A glutamate, its negative charge set beside a strip of hydrophobic side chains, marks the binding site on this target, a DUF4142 domain-containing protein from Hymenobacteraceae.

Target sequence: MTNKWIFTLGVAGILCSSTGCATLGIGTDGAPTGTGTGTETQSTKQADQAFVTSAASSGQLEVRLSEVALQKAVTVETREFSRIMVNHHSKANSELQSLARQQGLAYSTTLRAEHQAIFDRVSKLTGAAFEKAYATEMEAVHQQDVTLFQGASQGNLNVSLRGYAIKTLPVLQGHLRLATQLKNVLTK

Starting minibinder, 68 residues: QNLDPAGLRLLAKINIRKQKQRGADPALIREAERYLAGAKAYFARNPDPERESAYLRWLLAEMPRKFQ

That glutamate is the target's Glu77, and the binder's first helix lies across it and the neighbouring helical surface. All structures and binding changes described here come from computer prediction, not from experiment. Each round mutates the template, meaning the best design so far.

## Round 1: positions 3 and 7

Q: What is the binding outcome of leucine 3 to glutamine with glycine 7 to asparagine?

A: No meaningful shift is predicted, so the template stays. The binder's Leu3 rests against target Gly174 and Leu178, whereas polar Gln3 finds no lasting partner. The binder's Asn7 meets target Leu178 more fully than glycine does, perhaps compensating, although binder Asp4 loses its hydrogen bond to target His88.

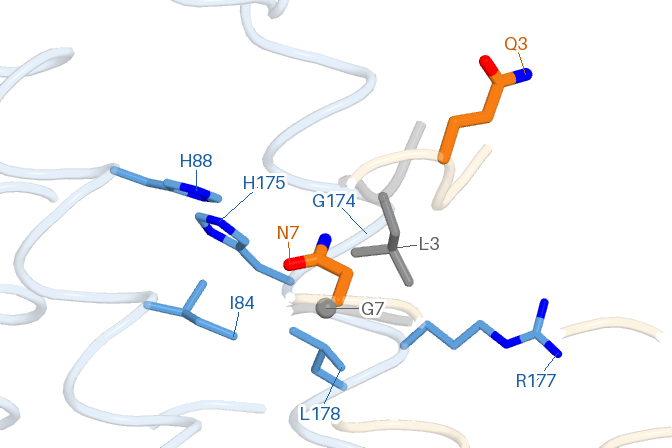
Glycine 7 to asparagine and leucine 3 to glutamine, with old side chains gray, new ones orange, and target residues including His88, Gly174 and Leu178 blue. These views use one predicted model apiece and draw its polar contacts as dashes; the text goes by what most predictions agree on, which may be fewer bonds.

## Round 2: positions 4 and 10

Q: Do aspartate 4 to asparagine and leucine 10 to phenylalanine weaken or strengthen binding?

A: They weaken predicted binding and are dropped. The binder's uncharged Asn4 lacks aspartate's hydrogen bond to target His88. Binder Leu10 nestles among target Glu77, Glu80, Phe81, Ile84 and Leu178; phenylalanine reaches target Leu182 but leaves Glu80 and Ile84. Binder Ile14 also loses target Gln181 and Leu182, suggesting that the ring crowds it, though either mutation could be responsible.

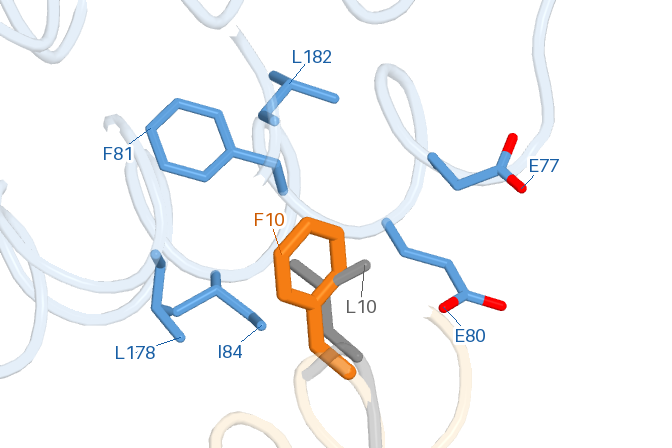
Leucine 10 to phenylalanine among target Phe81, Ile84, Leu178 and Leu182.

## Round 3: positions 3 and 17

Q: Do leucine 3 to valine and arginine 17 to glutamate push affinity up or down?

A: Far down, by prediction, and the template stands. Its Leu3 contacts target Gly174 and Leu178, while its Arg17 forms a salt bridge with target Glu77 and leans on Val185. The variant cannot be placed reliably, but a glutamate facing Glu77 would plausibly turn attraction into repulsion.

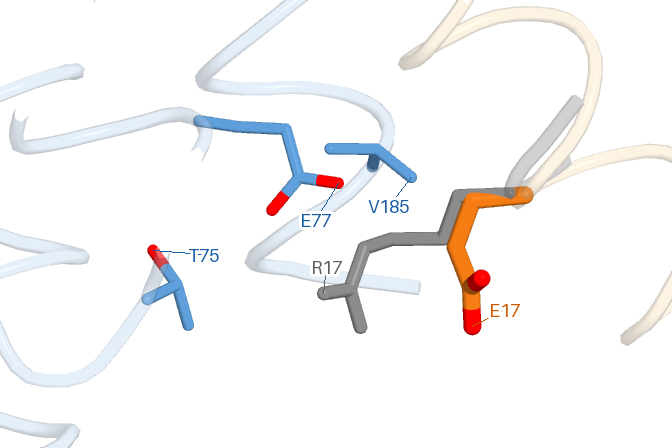
Arginine 17 to glutamate, overlaid on the template's pose near target Glu77 and Val185.

## Round 4: positions 3 and 35

Q: Is binding lower or higher after leucine 3 to valine and tyrosine 35 to histidine?

A: Higher, as modelled, and this becomes the template. The binder's shorter Val3 keeps target Gly174 but loses Leu178. In the binder's second helix, Tyr35 has no stable partner, whereas His35 hydrogen-bonds to target Arg177. That bond may help, but the binder also shifts, and neither mutation is tested alone. Since valine is tolerated here, Glu17 looks the likelier cause of the previous loss.

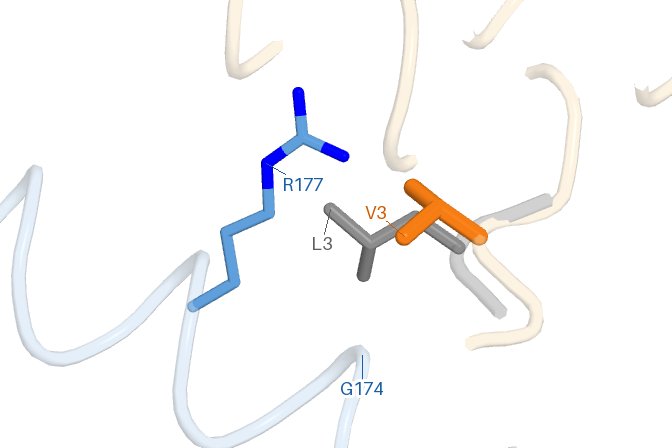
Leucine 3 to valine near target Gly174 and Arg177, with the old binder overlaid on the new pose.

## Round 5: positions 17 and 33

Q: Do arginine 17 to glutamate and glutamate 33 to arginine help or harm binding?

A: They harm predicted binding severely, and neither is kept. The binder's Glu33 has no regular target contact to lose, but its Arg17 pairs with target Glu77. Although the variant's placement is uncertain, a second large loss with Glu17 points to the charge reversal there.

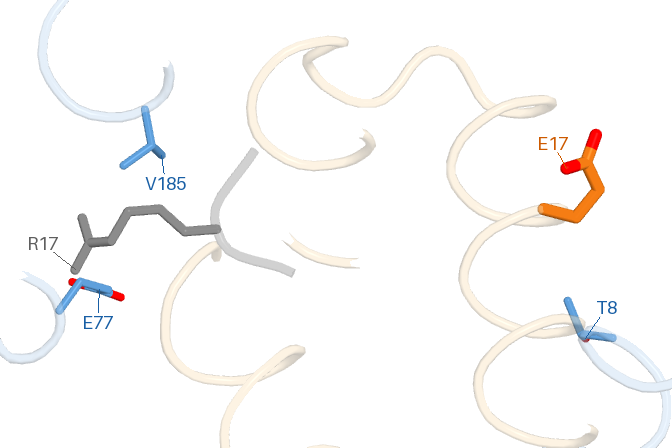
Arginine 17 to glutamate, superimposed on the template's pose beside target Thr8, Glu77 and Val185.

## Round 6: positions 6 and 10

Q: What happens to affinity when alanine 6 to valine and leucine 10 to lysine are introduced?

A: Predicted affinity falls steeply, so the template stays. Its Ala6 sits against target Ile84, and its Leu10 against target Glu77, Glu80, Phe81 and Leu178. No trustworthy arrangement emerges for the variant. Burying lysine's charge against hydrophobic residues is probably costly despite the nearby glutamates, though the bulkier valine may contribute.

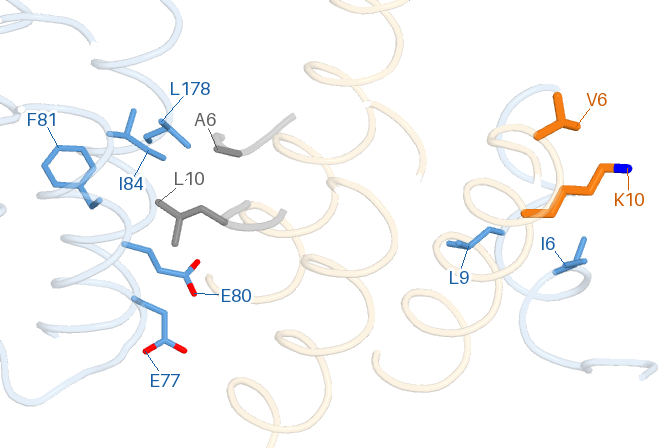
Leucine 10 to lysine and alanine 6 to valine, overlaid on the template's pose near target Phe81, Ile84 and Leu178.

## Round 7: positions 13 and 14

Q: What is the binding outcome of lysine 13 to arginine with isoleucine 14 to glutamate?

A: A large predicted reduction; the variant is discarded. The template's Lys13 forms a salt bridge with target Glu80, and its Ile14 fits among target Glu77, Gln181, Leu182 and Val185. The new contacts cannot be read with confidence. Arginine preserves the charge, so suspicion falls on glutamate, which brings an acid into a largely hydrophobic spot beside Glu77.

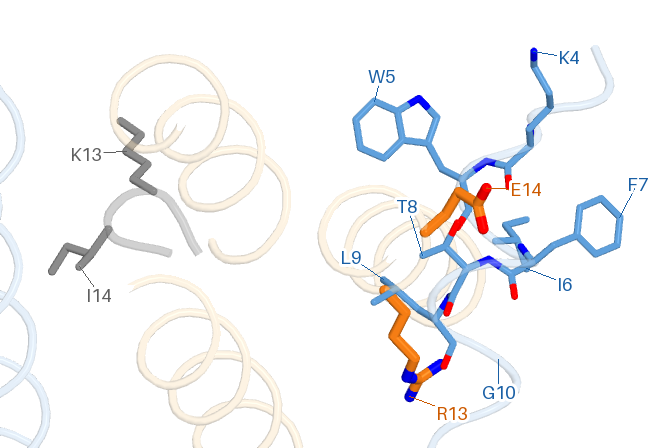
Isoleucine 14 to glutamate and lysine 13 to arginine, overlaid on the template's pose, with target Lys4 through Gly10.

## Round 8: positions 18 and 68

Q: Do lysine 18 to threonine and glutamine 68 to alanine weaken or strengthen binding?

A: Neither; predicted binding is steady, and the template is unchanged. The binder's Lys18 hydrogen-bonds to target Gln181 and Asn184, while the shorter threonine only grazes target Val185. Binder position 68 stays unengaged. Those bonds may be dispensable, or offset by new contacts from binder Tyr55 and Trp58 around target Phe7.

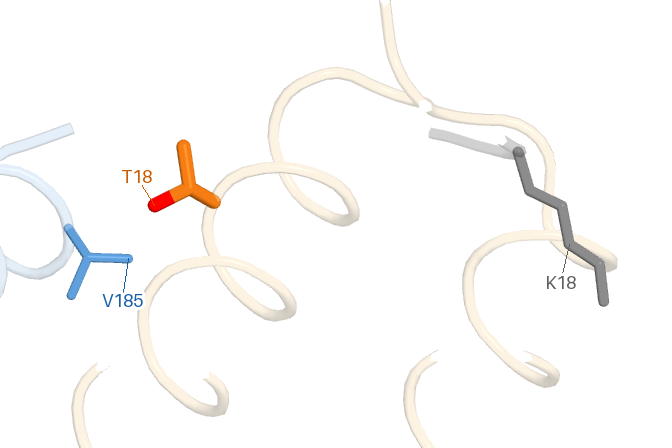
Lysine 18 to threonine beside target Val185, with the old binder overlaid on the new pose.

## Round 9: positions 14 and 17

Q: Do isoleucine 14 to tryptophan and arginine 17 to lysine push affinity up or down?

A: Sharply down in the prediction, and both are dropped. The binder's Trp14 keeps isoleucine's partners, adds target Phe81 and Leu178, and hydrogen-bonds to Glu80. Binder Lys17 retains the salt bridge to target Glu77 but loses Val185. The binder shifts, pulling its Leu10 off target Glu77 and Phe81 and its Ala6 off target Ile84. The large ring may gain contacts at its neighbours' expense, though lysine could share the blame.

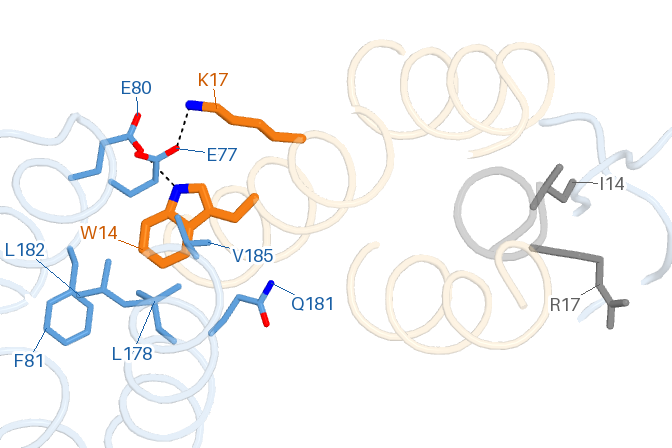
Isoleucine 14 to tryptophan and arginine 17 to lysine near target Glu77, Phe81 and Val185, with the old binder overlaid on the new pose.

## Round 10: positions 40 and 59

Q: Is binding lower or higher after lysine 40 to isoleucine and leucine 59 to tyrosine?

A: Higher, as computed, and both mutations enter the template. Neither lysine nor isoleucine at binder position 40 engages the target consistently. In the binder's third helix, Tyr59 brushes target Trp5, where Leu59 has no lasting contact. The pose changes, and so light a touch does not explain the gain.

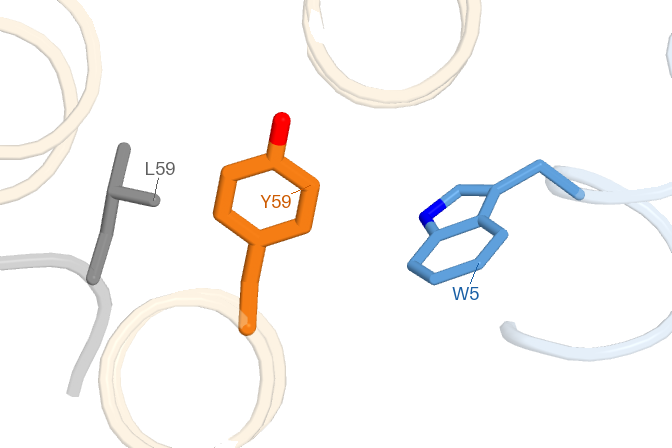
Leucine 59 to tyrosine beside target Trp5, with the old binder overlaid on the new pose.

## Round 11: positions 1 and 21

Q: Do glutamine 1 to tryptophan and glutamine 21 to tyrosine help or harm binding?

A: They greatly harm predicted binding, and the template stands. Binder position 1 has no settled partner either way. The binder's Gln21 lies against target Val185 and hydrogen-bonds to its backbone; tyrosine instead rests on target Lys188 as the binder moves. Losing the amide's bond is a plausible cause, though tryptophan's effect is not separated.

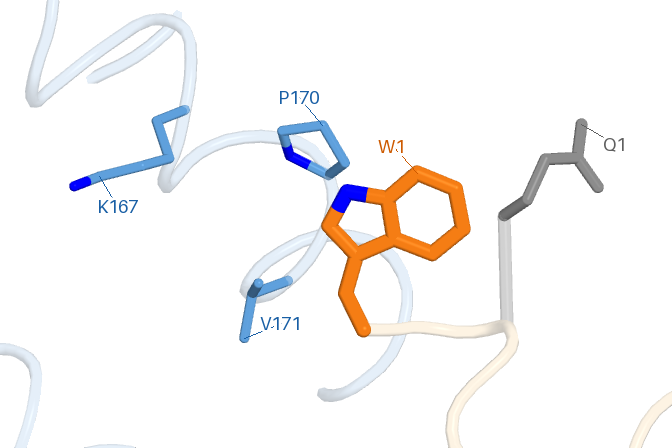
Glutamine 1 to tryptophan near target Lys167, Pro170 and Val171, with the old binder overlaid on the new pose.

## Round 12: positions 6 and 11

Q: What happens to affinity with alanine 6 to methionine and leucine 11 to tryptophan?

A: Modelled affinity falls a long way, so neither is kept. The binder's Met6 meets target Ile84, as alanine does. Its Trp11 extends leucine's contact with target Gln181 to Arg177 and Leu178. These contacts do not explain the loss, but the altered pose suggests that added bulk unseats the helix.

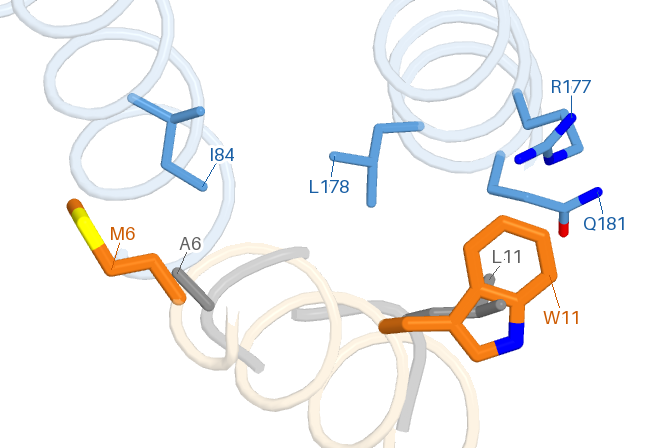
Leucine 11 to tryptophan and alanine 6 to methionine against target Ile84, Arg177, Leu178 and Gln181.

## Round 13: positions 35 and 54

Q: What is the binding outcome of histidine 35 to phenylalanine with alanine 54 to arginine?

A: No meaningful predicted change, and the template stays. Its His35 now lies against target Trp5, and phenylalanine preserves that contact between aromatic side chains despite a shift in pose. Binder Arg54, replacing an unengaged alanine, only skims target Ile14 and Cys16.

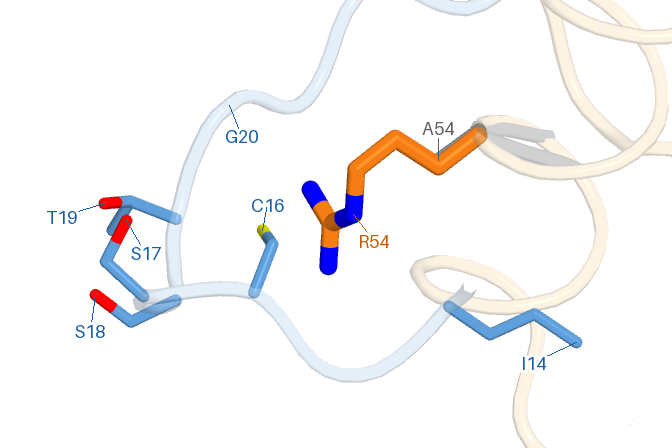
Alanine 54 to arginine near target Ile14 and Cys16.

## Round 14: positions 35 and 54 again

Q: Do histidine 35 to lysine and alanine 54 to arginine weaken or strengthen binding?

A: Neither; computed binding holds level, and the template remains. The binder's Lys35 gives up histidine's contact with target Trp5, and its Arg54 finds no stable partner. The binder moves, bringing its Gln21 against target Lys188. A ring at position 35 therefore seems unnecessary in this template.

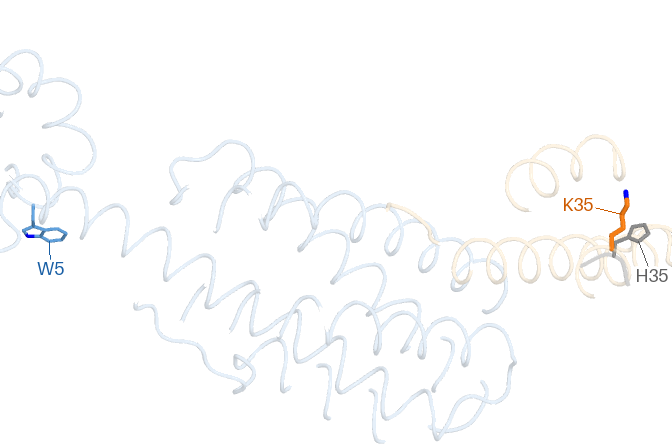
Histidine 35 to lysine near target Trp5.

## Round 15: positions 34 and 57

Q: Do arginine 34 to asparagine and arginine 57 to tyrosine push affinity up or down?

A: Down, by prediction, so both are dropped. The binder's Arg34 reaches target Met1, which the shorter asparagine does not, and binder position 57 has no persistent contact either way. The pose shifts and the binder loses positive charge, but the contacts leave the cause unclear.

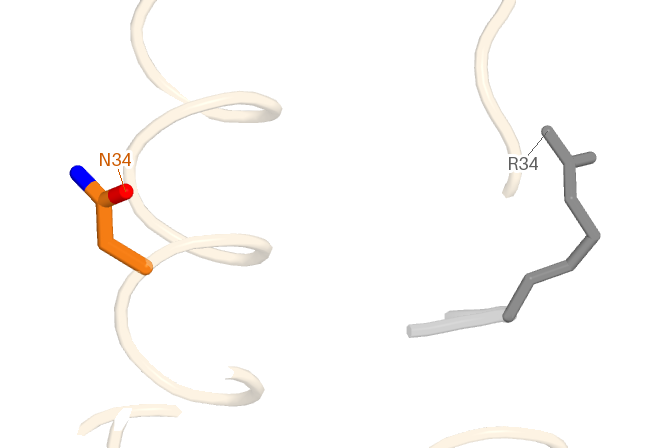
Arginine 34 to asparagine, with the old binder overlaid on the new pose and no target residue near enough to show.

## Round 16: positions 3 and 13

Q: Is binding lower or higher after valine 3 to leucine and lysine 13 to arginine?

A: Higher, as predicted, and this becomes the template. The binder's Val3 has by now lost its hold on the target, and the longer leucine regains target Gly174 and Leu178. Binder Arg13 gives up lysine's salt bridge to target Glu80 and merely brushes Val76 and Glu77 as the pose adjusts. Restored hydrophobic contact may help, but the opposite swap accompanies a gain in round 4, so leucine cannot take sole credit.

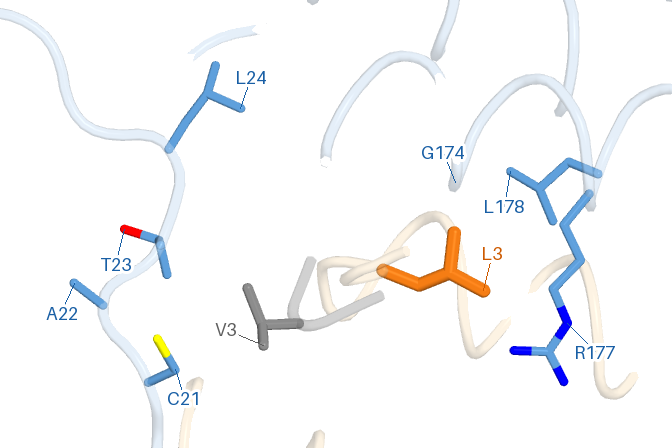
Valine 3 to leucine near target Gly174, Arg177 and Leu178.

## What the target wants

The best design comes from round 16 and is predicted to bind far better than the start. It carries lysine 13 to arginine, tyrosine 35 to histidine, lysine 40 to isoleucine and leucine 59 to tyrosine.

Final sequence: QNLDPAGLRLLARINIRKQKQRGADPALIREAERHLAGAIAYFARNPDPERESAYLRWYLAEMPRKFQ

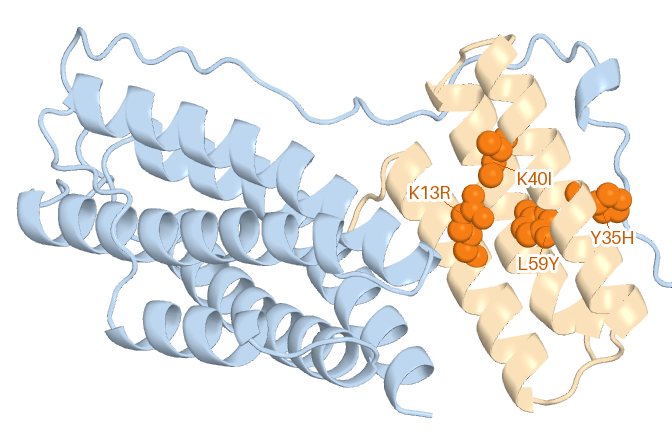
The final complex, with the target pale blue, the binder pale orange and side chains that differ from the start as orange spheres.

The binder's first helix forms the core of a confidently modelled interface. The predictions favor medium-sized aliphatic side chains at its centre: Leu10 against target Phe81, Ile84 and Leu178, and binder Ile14 against target Leu182 and Val185. Further along, they favor the binder's positive Arg17 opposite target Glu77, and its Gln21 amide at the backbone of target Val185.

At the edges, binder Leu3 covers target Gly174 and Leu178, binder Asp4 hydrogen-bonds to target His88, and the binder's aromatic His35, Tyr55, Trp58 and Tyr59 gather around target Trp5 and Leu9. Binder positions 3, 13, 18 and 35 appear tolerant of change.

Because the mutations come in pairs, individual preferences remain inferences. Still, the predictions favor avoiding charge at binder positions 10 and 14, an acid at 17, large rings at 10, 14 and 21, and added bulk at 6 and 11 together. On this surface, a close fit appears to matter more than extra contacts.